# Fitting a helical minibinder to a Spongiibacteraceae dehydrogenase

The surface covered on this Spongiibacteraceae dehydrogenase is mostly helical. Leucines and aromatic rings lie beside a run of acidic side chains, with a polar loop at one edge. A 63-residue minibinder lays two helices across it.

Target sequence, possibly one domain of the enzyme: MQSRNEYFYQLFSELQKQCKDKVAGHLGHSEESNEQLLNDLDTLLKQFGQKTDYVDLGGDILQRIISHYPDITPLMHRDLLWFCGGQCLHYLGDEELERYQLIEERYFQAEAANYREIRAQAFGMH

Starting binder: SKRLRAAEKARFDDFKKAVDAFRALRREGGEEGKRKIEELFAEWRVINRKYEKLIAELDKELQ

Backbone model:
């Protein structure tokens, strides 16, 4: 069973790895900006699910990536935009929003649900 | 665990309402629609922080 929090934690962990790789490659951004991004990701992952403002921090991180790190943006999983909500929802189309709402509806209707499986069914139907 | 799941469900139900409103306002467009979207997100932030606090407290009780 993979909980909703475990699923999104893994996605943020993968984003952190991508950011570390790209920042080490000298992306043409200031050292201060890069350090702030990496520090905020580290803070987010340490606080994940435990503090009241971690979703807001997540959304700020994603918006900074979209605005200032165009070579990281394609590596960012779009599910993170849904998770953080708020201003991040502007980047999601109506069809995507419908599928995310379906995932959440199915997840919270089921006992012992597996978020990864429900998400895969909603987006990868055969 | 039952109380925790119920709190998460309640947050989702309120988030669903916020997303439905966002989609309607985005479809409508215009400067008034943009302003209303900003108000919607500000209101949701307050609501969501209350839910996150409740969920964290319930999760701590399970330890």
């Amino acid at each position: 069973m993979q909980s909703r929090n475990e699923y999104f934690y893994q996605l943020f962990s993968e984003l952190q790895k991508q950011c570390k790789d790209k920042v080490a490659g000298h992306l043409g951004h200031s050292e201060e900006s890069n350090e702030q991004l990496l520090n905020d990701l580290d803070t987010l992952l340490k606080q994940f699910g435990q503090k009241t403002d971690y979703v807001d921090l997540g959304g700020d991180i994603l918006q900074r990536i979209i605005s200032h790190y165009p070579d990281i943006t394609p590596l960012m999983h779009r599910d993170l935009l849904w998770f953080c909500g708020g201003q991040c929802l502007h980047y999601l189309g109506d069809e995507e929003l419908e599928r995310y709402q379906l995932i959440e509806e199915r997840y919270f209707q089921a006992e012992a649900a597996n978020y990864r499986e429900i998400r895969a069914q909603a987006f990868g139907m055969h | 665990s039952k109380r925790l799941r119920a709190a998460e469900k309640a947050r989702f139900d309120d988030f669903k309402k916020a997303v439905d409103a966002f989609r309607a306002l985005r479809r409508e467009g215009g400067e008034e629609g943009k302003r209303k979207i900003e108000e919607l997100f500000a209101e949701w932030r307050v609501i969501n922080r209350k839910y996150e606090k409740l969920i964290a407290e319930l999760d701590k009780e399970l330890q």

All structures and changes in binding described here come from computation, not experiment. Each mutant is built on the best binder so far, called the reference, and compared with it. Mutations are always in the binder.

## 1. F22W

Phe22, in the first helix, rests against the target's Leu89, His90 and Leu97. Is the binder predicted to attach better after F22W?

No, far less well, and no reliable bound arrangement emerges. The larger indole probably does not fit the space that holds the phenyl ring.

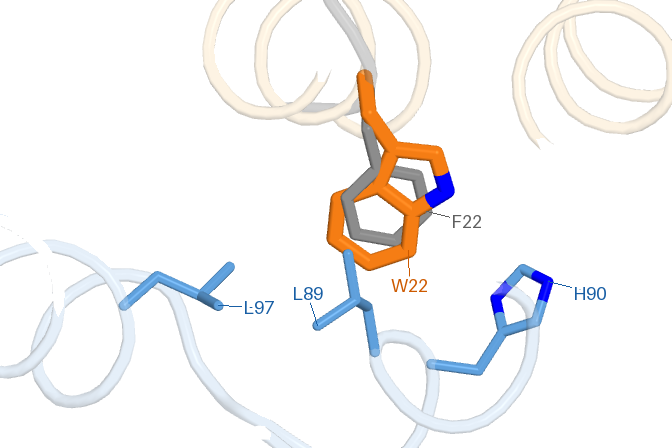
F22W, with the old side chain gray, the new one orange, and target Leu89, His90 and Leu97 blue. These views use one predicted model apiece and draw its polar contacts as dashes; the description keeps to bonds found in a majority of the models.

## 2. V19H

Val19 sits against the target's Trp82 and Gln101. Does V19H improve the modelled fit?

No, predicted binding worsens greatly. His19 still meets Trp82 and hydrogen-bonds to Gln101, and binder Trp44 reaches target Leu89. However, binder Phe15 leaves Trp82, and binder Arg23 loses its salt bridge to target Asp94. The bulkier, polar ring seems to unsettle its neighbours.

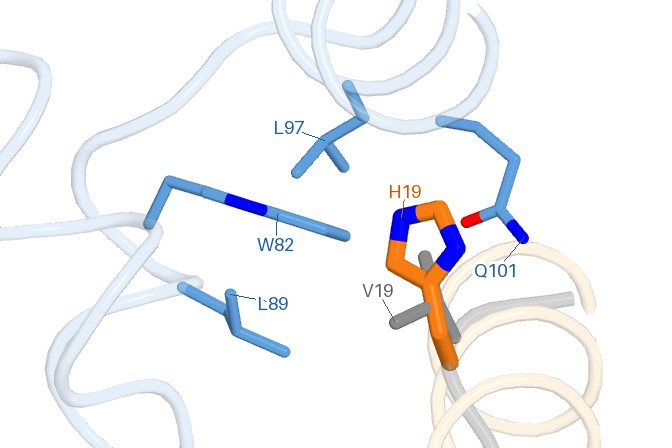
V19H among target Trp82, Leu89, Leu97 and Gln101.

## 3. D13K

Asp13 makes no lasting contact with the target. How does D13K compare with the reference in predicted affinity?

It outperforms the reference and is carried forward. Lys13 has no lasting partner either, so contacts do not explain the gain. A more positive binder may suit this acidic surface.

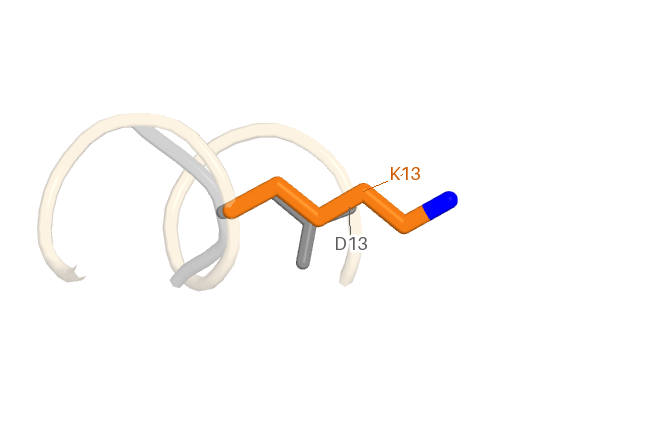
D13K, with no target residue near enough to draw.

## 4. F22Y, R23K, F41Y

Phe22 and the second helix's Phe41 share the target's Leu89 and His90, while Arg23 pairs with target Asp94 and Glu98. With F22Y, R23K and F41Y, is predicted binding better, worse or the same?

Much worse, with no dependable placement on the target. Burying hydroxyls or shortening the basic side chain could be costly, but the effects cannot be separated.

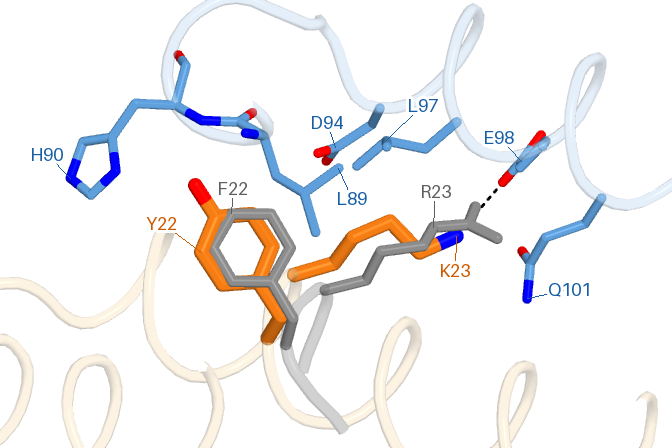
R23K and F22Y near target Leu89, His90, Asp94, Leu97, Glu98 and Gln101.

## 5. R26N, I37P, R49Y

Arg26 hydrogen-bonds to the backbone of target Leu92, Ile37 touches target His90, and Arg49 pairs with target Asp53 and Asp56. Is the R26N, I37P, R49Y mutant predicted to bind worse than the reference?

Yes, far worse, and its position is uncertain. Proline may disrupt the second helix, though removing the arginines could also contribute.

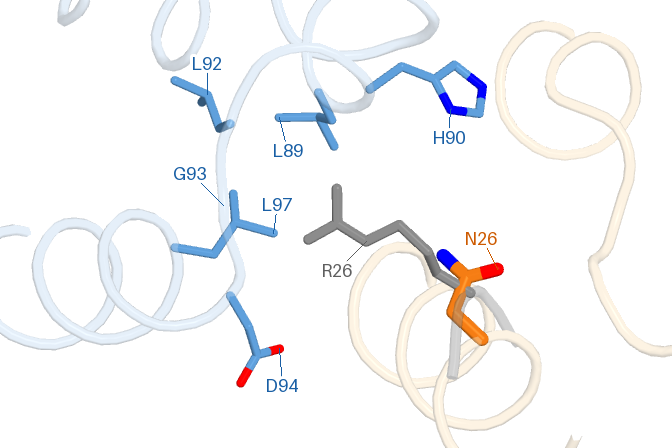
R26N, overlaid on the earlier design's pose, near target Leu92, Gly93 and Asp94.

## 6. F12Y, F22L, R26Q

Phe12 lies on the target's Glu104, Glu105 and Phe108, Phe22 on its leucine patch, and Arg26 at its Leu92 backbone. Is attachment expected to improve after F12Y, F22L and R26Q?

No, it weakens sharply, leaving no convincing complex. Disturbing several anchors along the first helix may be too much, with no single mutation identifiable as the cause.

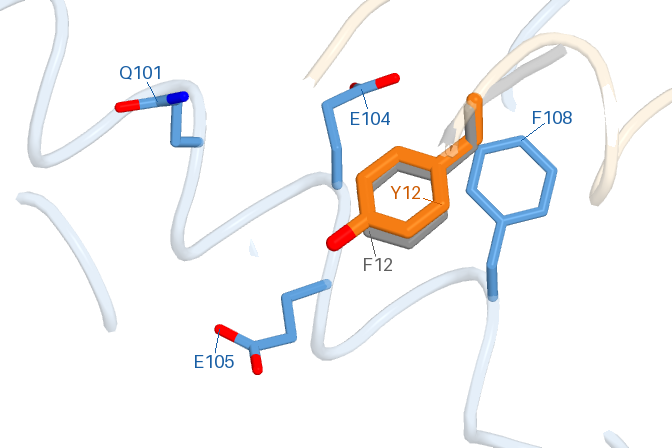
F12Y beside target Gln101, Glu104, Glu105 and Phe108.

## 7. E52G

Binder Glu52 leans on the target's Thr52 and Val55. Does E52G improve complementarity?

No, predicted binding worsens. Gly52 only grazes target Lys51. Binder Ile55 now meets that lysine, while binder Lys9 loses target Phe108. Glycine probably sacrifices both packing and helix stability.

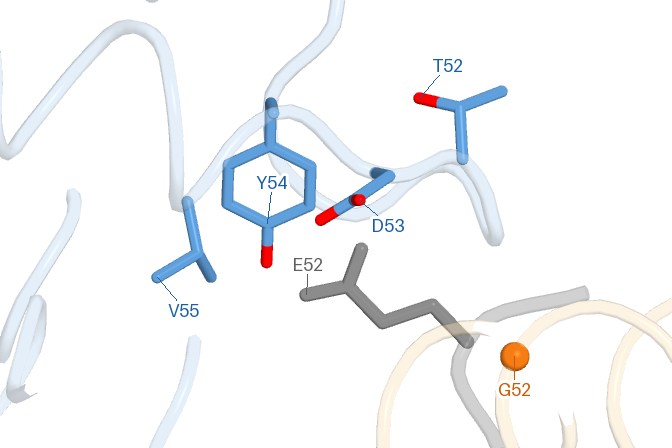
E52G beside target Thr52, Asp53, Tyr54 and Val55.

## 8. R5S

In the reference, Arg5 hydrogen-bonds to the backbone of target Ala110. Is R5S computed to bind better, worse or the same?

Worse. Ser5 finds no stable partner, presumably because it is too short to reach that backbone.

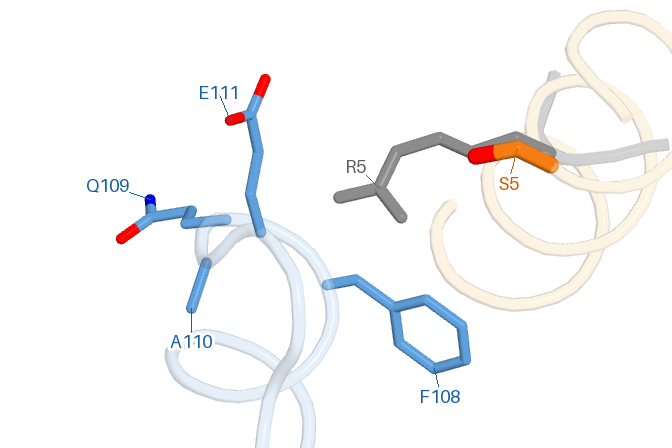
R5S near target Phe108, Gln109, Ala110 and Glu111.

## 9. E52Q

Binder Glu52 contacts target Thr52 and Val55. Is E52Q predicted to bind worse than the reference?

No, it is about equivalent, and the reference stays. Gln52 keeps the Val55 contact, and binder Glu8 meets target Phe108. Taken with the glycine mutant, this suggests that the side chain's body matters more than its charge.

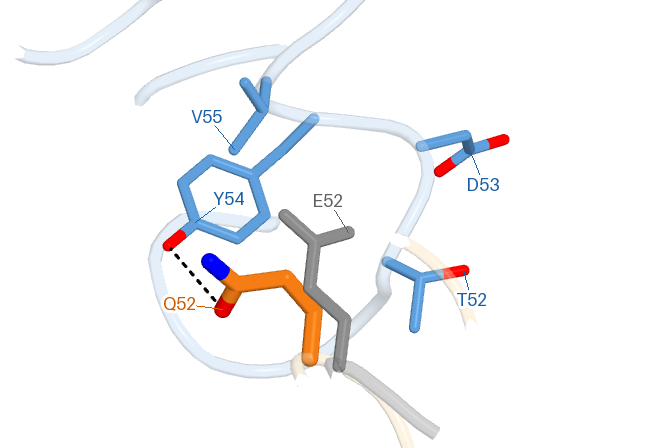
E52Q beside target Thr52, Asp53, Tyr54 and Val55.

## 10. R49M

Arg49 forms salt bridges with the target's Asp53 and Asp56. Does the modelled binder attach better after R49M?

No, about as before, and the mutation is not kept. Met49 merely brushes Asp56. The salt bridges apparently add little, perhaps because water competes for these charges.

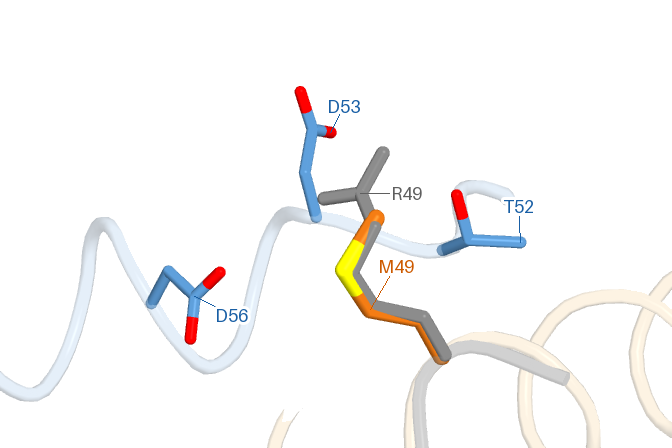
R49M near target Thr52, Asp53 and Asp56.

## 11. R26Q, F41Q, A56T

Arg26 bonds to the target's Leu92 backbone, Phe41 covers its Gly86, Gln87, Leu89 and His90, and Ala56 skims its Gln50. Do R26Q, F41Q and A56T improve the interface?

No, predicted binding deteriorates greatly, and the binder cannot be placed reliably. Losing the broad aromatic face at position 41 is a plausible cause, though not tested alone.

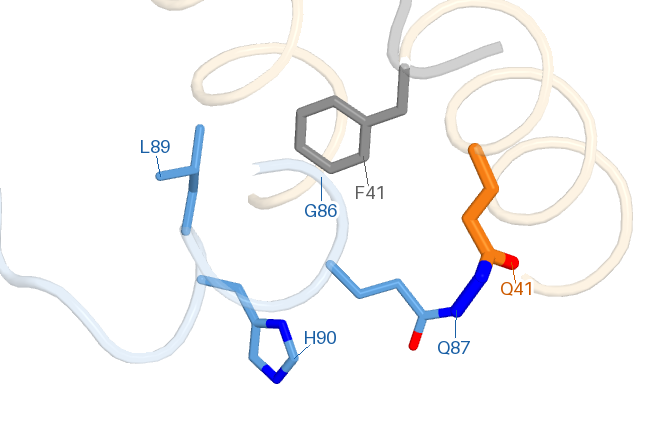
F41Q against target Gly86, Gln87, Leu89 and His90.

## 12. F15M

Phe15 lies against the target's Trp82. How does F15M compare in computed affinity?

It falls short of the reference. Met15 holds no consistent contact, suggesting that a flexible chain substitutes poorly for a flat ring against this tryptophan.

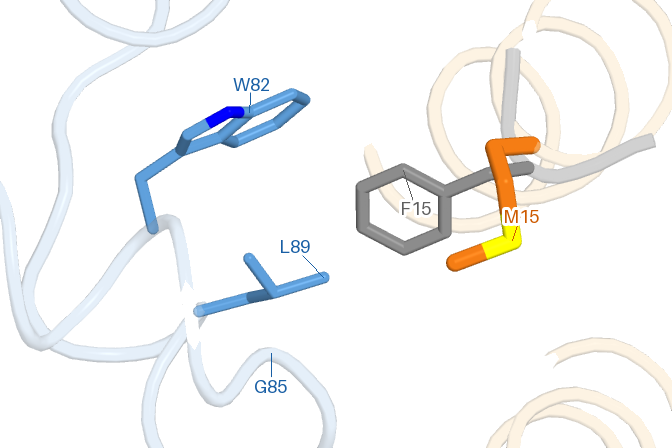
F15M near target Trp82, Gly85 and Leu89.

## 13. V19A

Val19 contacts target Trp82 and Gln101. Does V19A leave predicted binding better, worse or the same?

Far worse. Ala19 hardly reaches either residue. Binder Phe15 gains target Gly85 and Leu89, and target Asp94 trades binder Arg23 for Arg26. Since histidine also fares badly, this site appears sensitive to size and shape.

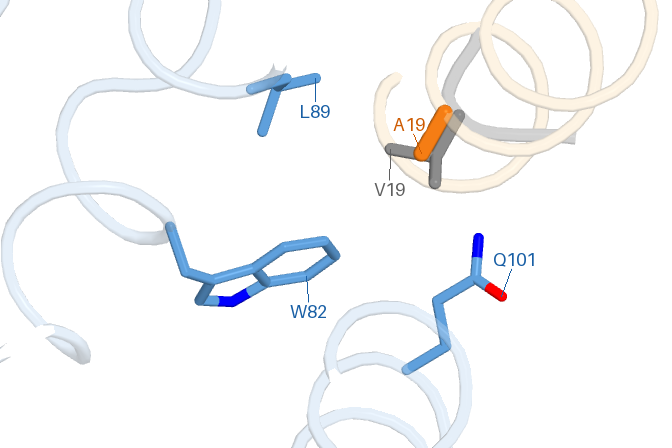
V19A near target Trp82, Leu89 and Gln101.

## 14. R5L, F12H, F22Q

Arg5 reaches the target's Ala110 backbone, Phe12 its Glu104, Glu105 and Phe108, and Phe22 its leucine patch. Is the R5L, F12H, F22Q mutant expected to bind worse?

Yes, it is worse. Leu5 has no regular partner, and Gln22 only skims target Leu89 and Leu97. His12 retains Glu104 and Phe108 and hydrogen-bonds to Glu105, while binder Glu38 bonds to target His90. These polar contacts may partly offset the losses.

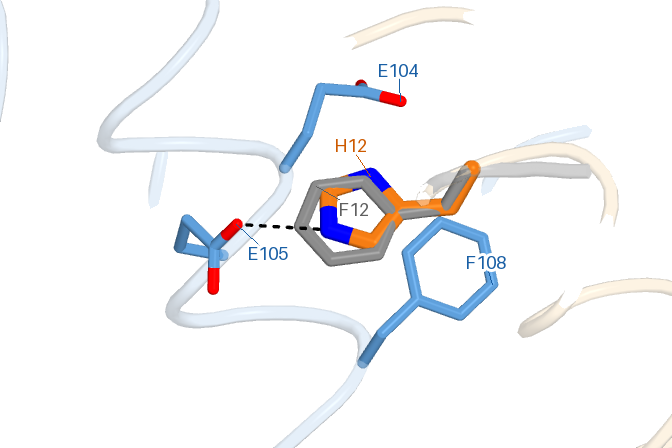
F12H against target Glu104, Glu105 and Phe108.

## 15. R5I, V19N, R23D

Arg5 bonds to the target's Ala110 backbone, Val19 meets its Trp82 and Gln101, and Arg23 pairs with its Asp94 and Glu98. Is attachment predicted to improve after R5I, V19N and R23D?

No, it is far poorer, with no trustworthy bound structure. Aspartate facing target acids probably causes repulsion, although the other mutations may share the blame.

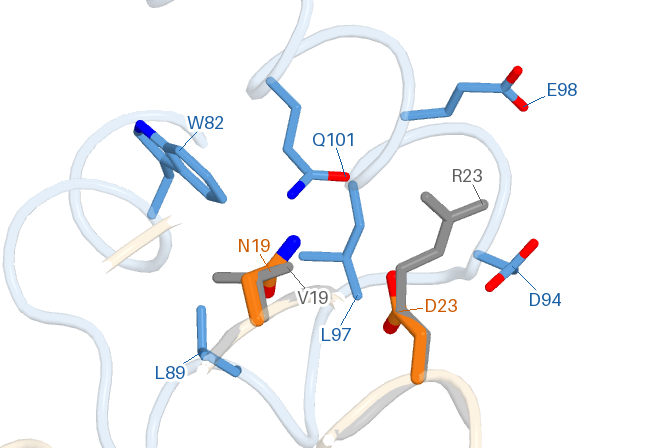
V19N and R23D, overlaid on the earlier design's pose, near target Trp82, Asp94, Glu98 and Gln101.

## 16. V19I, F41G, A56L

Val19 touches the target's Trp82 and Gln101, Phe41 covers its Gly86, Gln87, Leu89 and His90, and Ala56 grazes its Gln50. Do V19I, F41G and A56L improve complementarity?

No, computed binding worsens greatly. Ile19 adds target Leu89 and Leu97, and Leu56 reaches target Gly49, but Gly41 scarcely meets Gly86. Binder Phe15 also loses Trp82, and binder Arg23 its hydrogen bond to Gln101. The missing ring may outweigh the added packing, leaving isoleucine's own effect unknown.

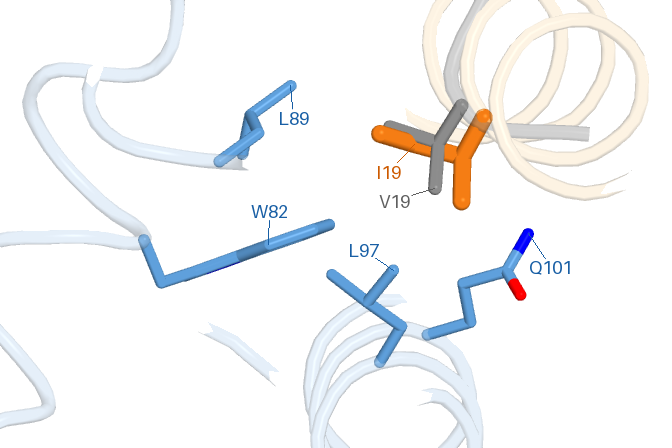
V19I among target Trp82, Leu89, Leu97 and Gln101.

## 17. F22S

Phe22 nestles among target Leu89, His90 and Leu97. How does the predicted affinity of F22S compare?

It falls far short of the reference, with no well-defined complex. Serine probably leaves the patch uncovered. Tryptophan also does badly, so fit seems to matter more than bulk.

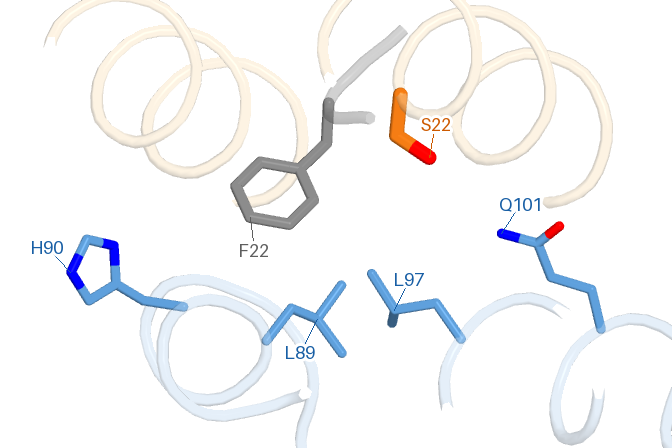
F22S near target Leu89, His90, Leu97 and Gln101.

## 18. A18Y, E52Q, A56N

Ala18 has no lasting target contact, Glu52 rests on target Thr52 and Val55, and Ala56 brushes target Gln50. With A18Y, E52Q and A56N, is predicted binding better, worse or the same?

Better, and all three are kept. Asn56 hydrogen-bonds to the Gln50 backbone, Gln52 lies on target Thr52 and Tyr54, and Tyr18 has no steady partner. Binder Glu8 gains target Phe108, binder Arg26 pairs with target Asp94, and binder Arg11 no longer sits near the like charge of target Arg4. E52Q alone changes little, so the new backbone bond is a plausible contributor, but its effect is not isolated.

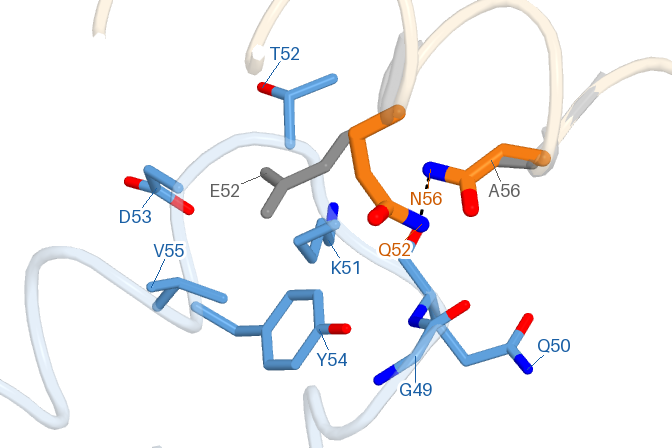
E52Q and A56N along target residues Gly49 to Val55.

## What the predictions favor

The best design carries D13K, A18Y, E52Q and A56N. It has a confidently modelled interface and is predicted to bind far better than the start.

Final binder: SKRLRAAEKARFKDFKKYVDAFRALRREGGEEGKRKIEELFAEWRVINRKYQKLINELDKELQ

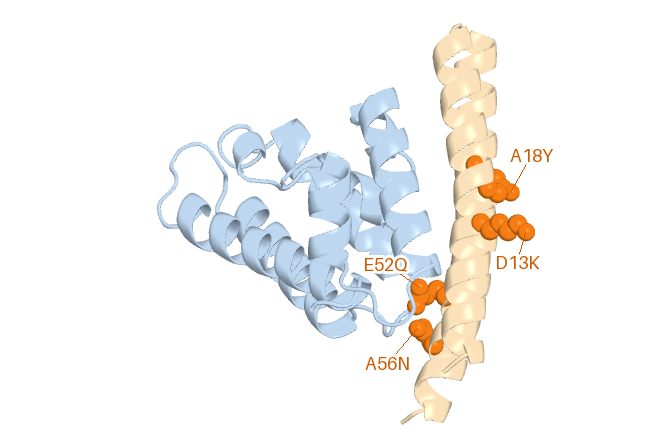
The final complex, with the target pale blue, the binder pale orange and the mutated side chains as orange spheres.

The predictions favor a closely fitted nonpolar centre: Phe22 on the target's Leu89, His90 and Leu97, with Val19 and Phe15 on its Trp82. Keeping binder Phe12 and Phe41 also looks prudent, though that evidence comes only from combined mutations.

Around this centre, they favor the long Arg5 for reaching the target backbone, and lysine over aspartate at binder position 13. Binder Arg23 and Arg26 suit the acidic region around target Asp94, although neither is tested alone. Near the target's loop, binder position 49 tolerates methionine, position 52 accepts glutamate or glutamine, and Asn56 is favored in combination with Tyr18 and Gln52.

They argue against much larger or smaller side chains at binder positions 19 and 22, methionine at 15 and glycine at 52. With less certainty, they also discourage an acid at 23 and proline within the second helix.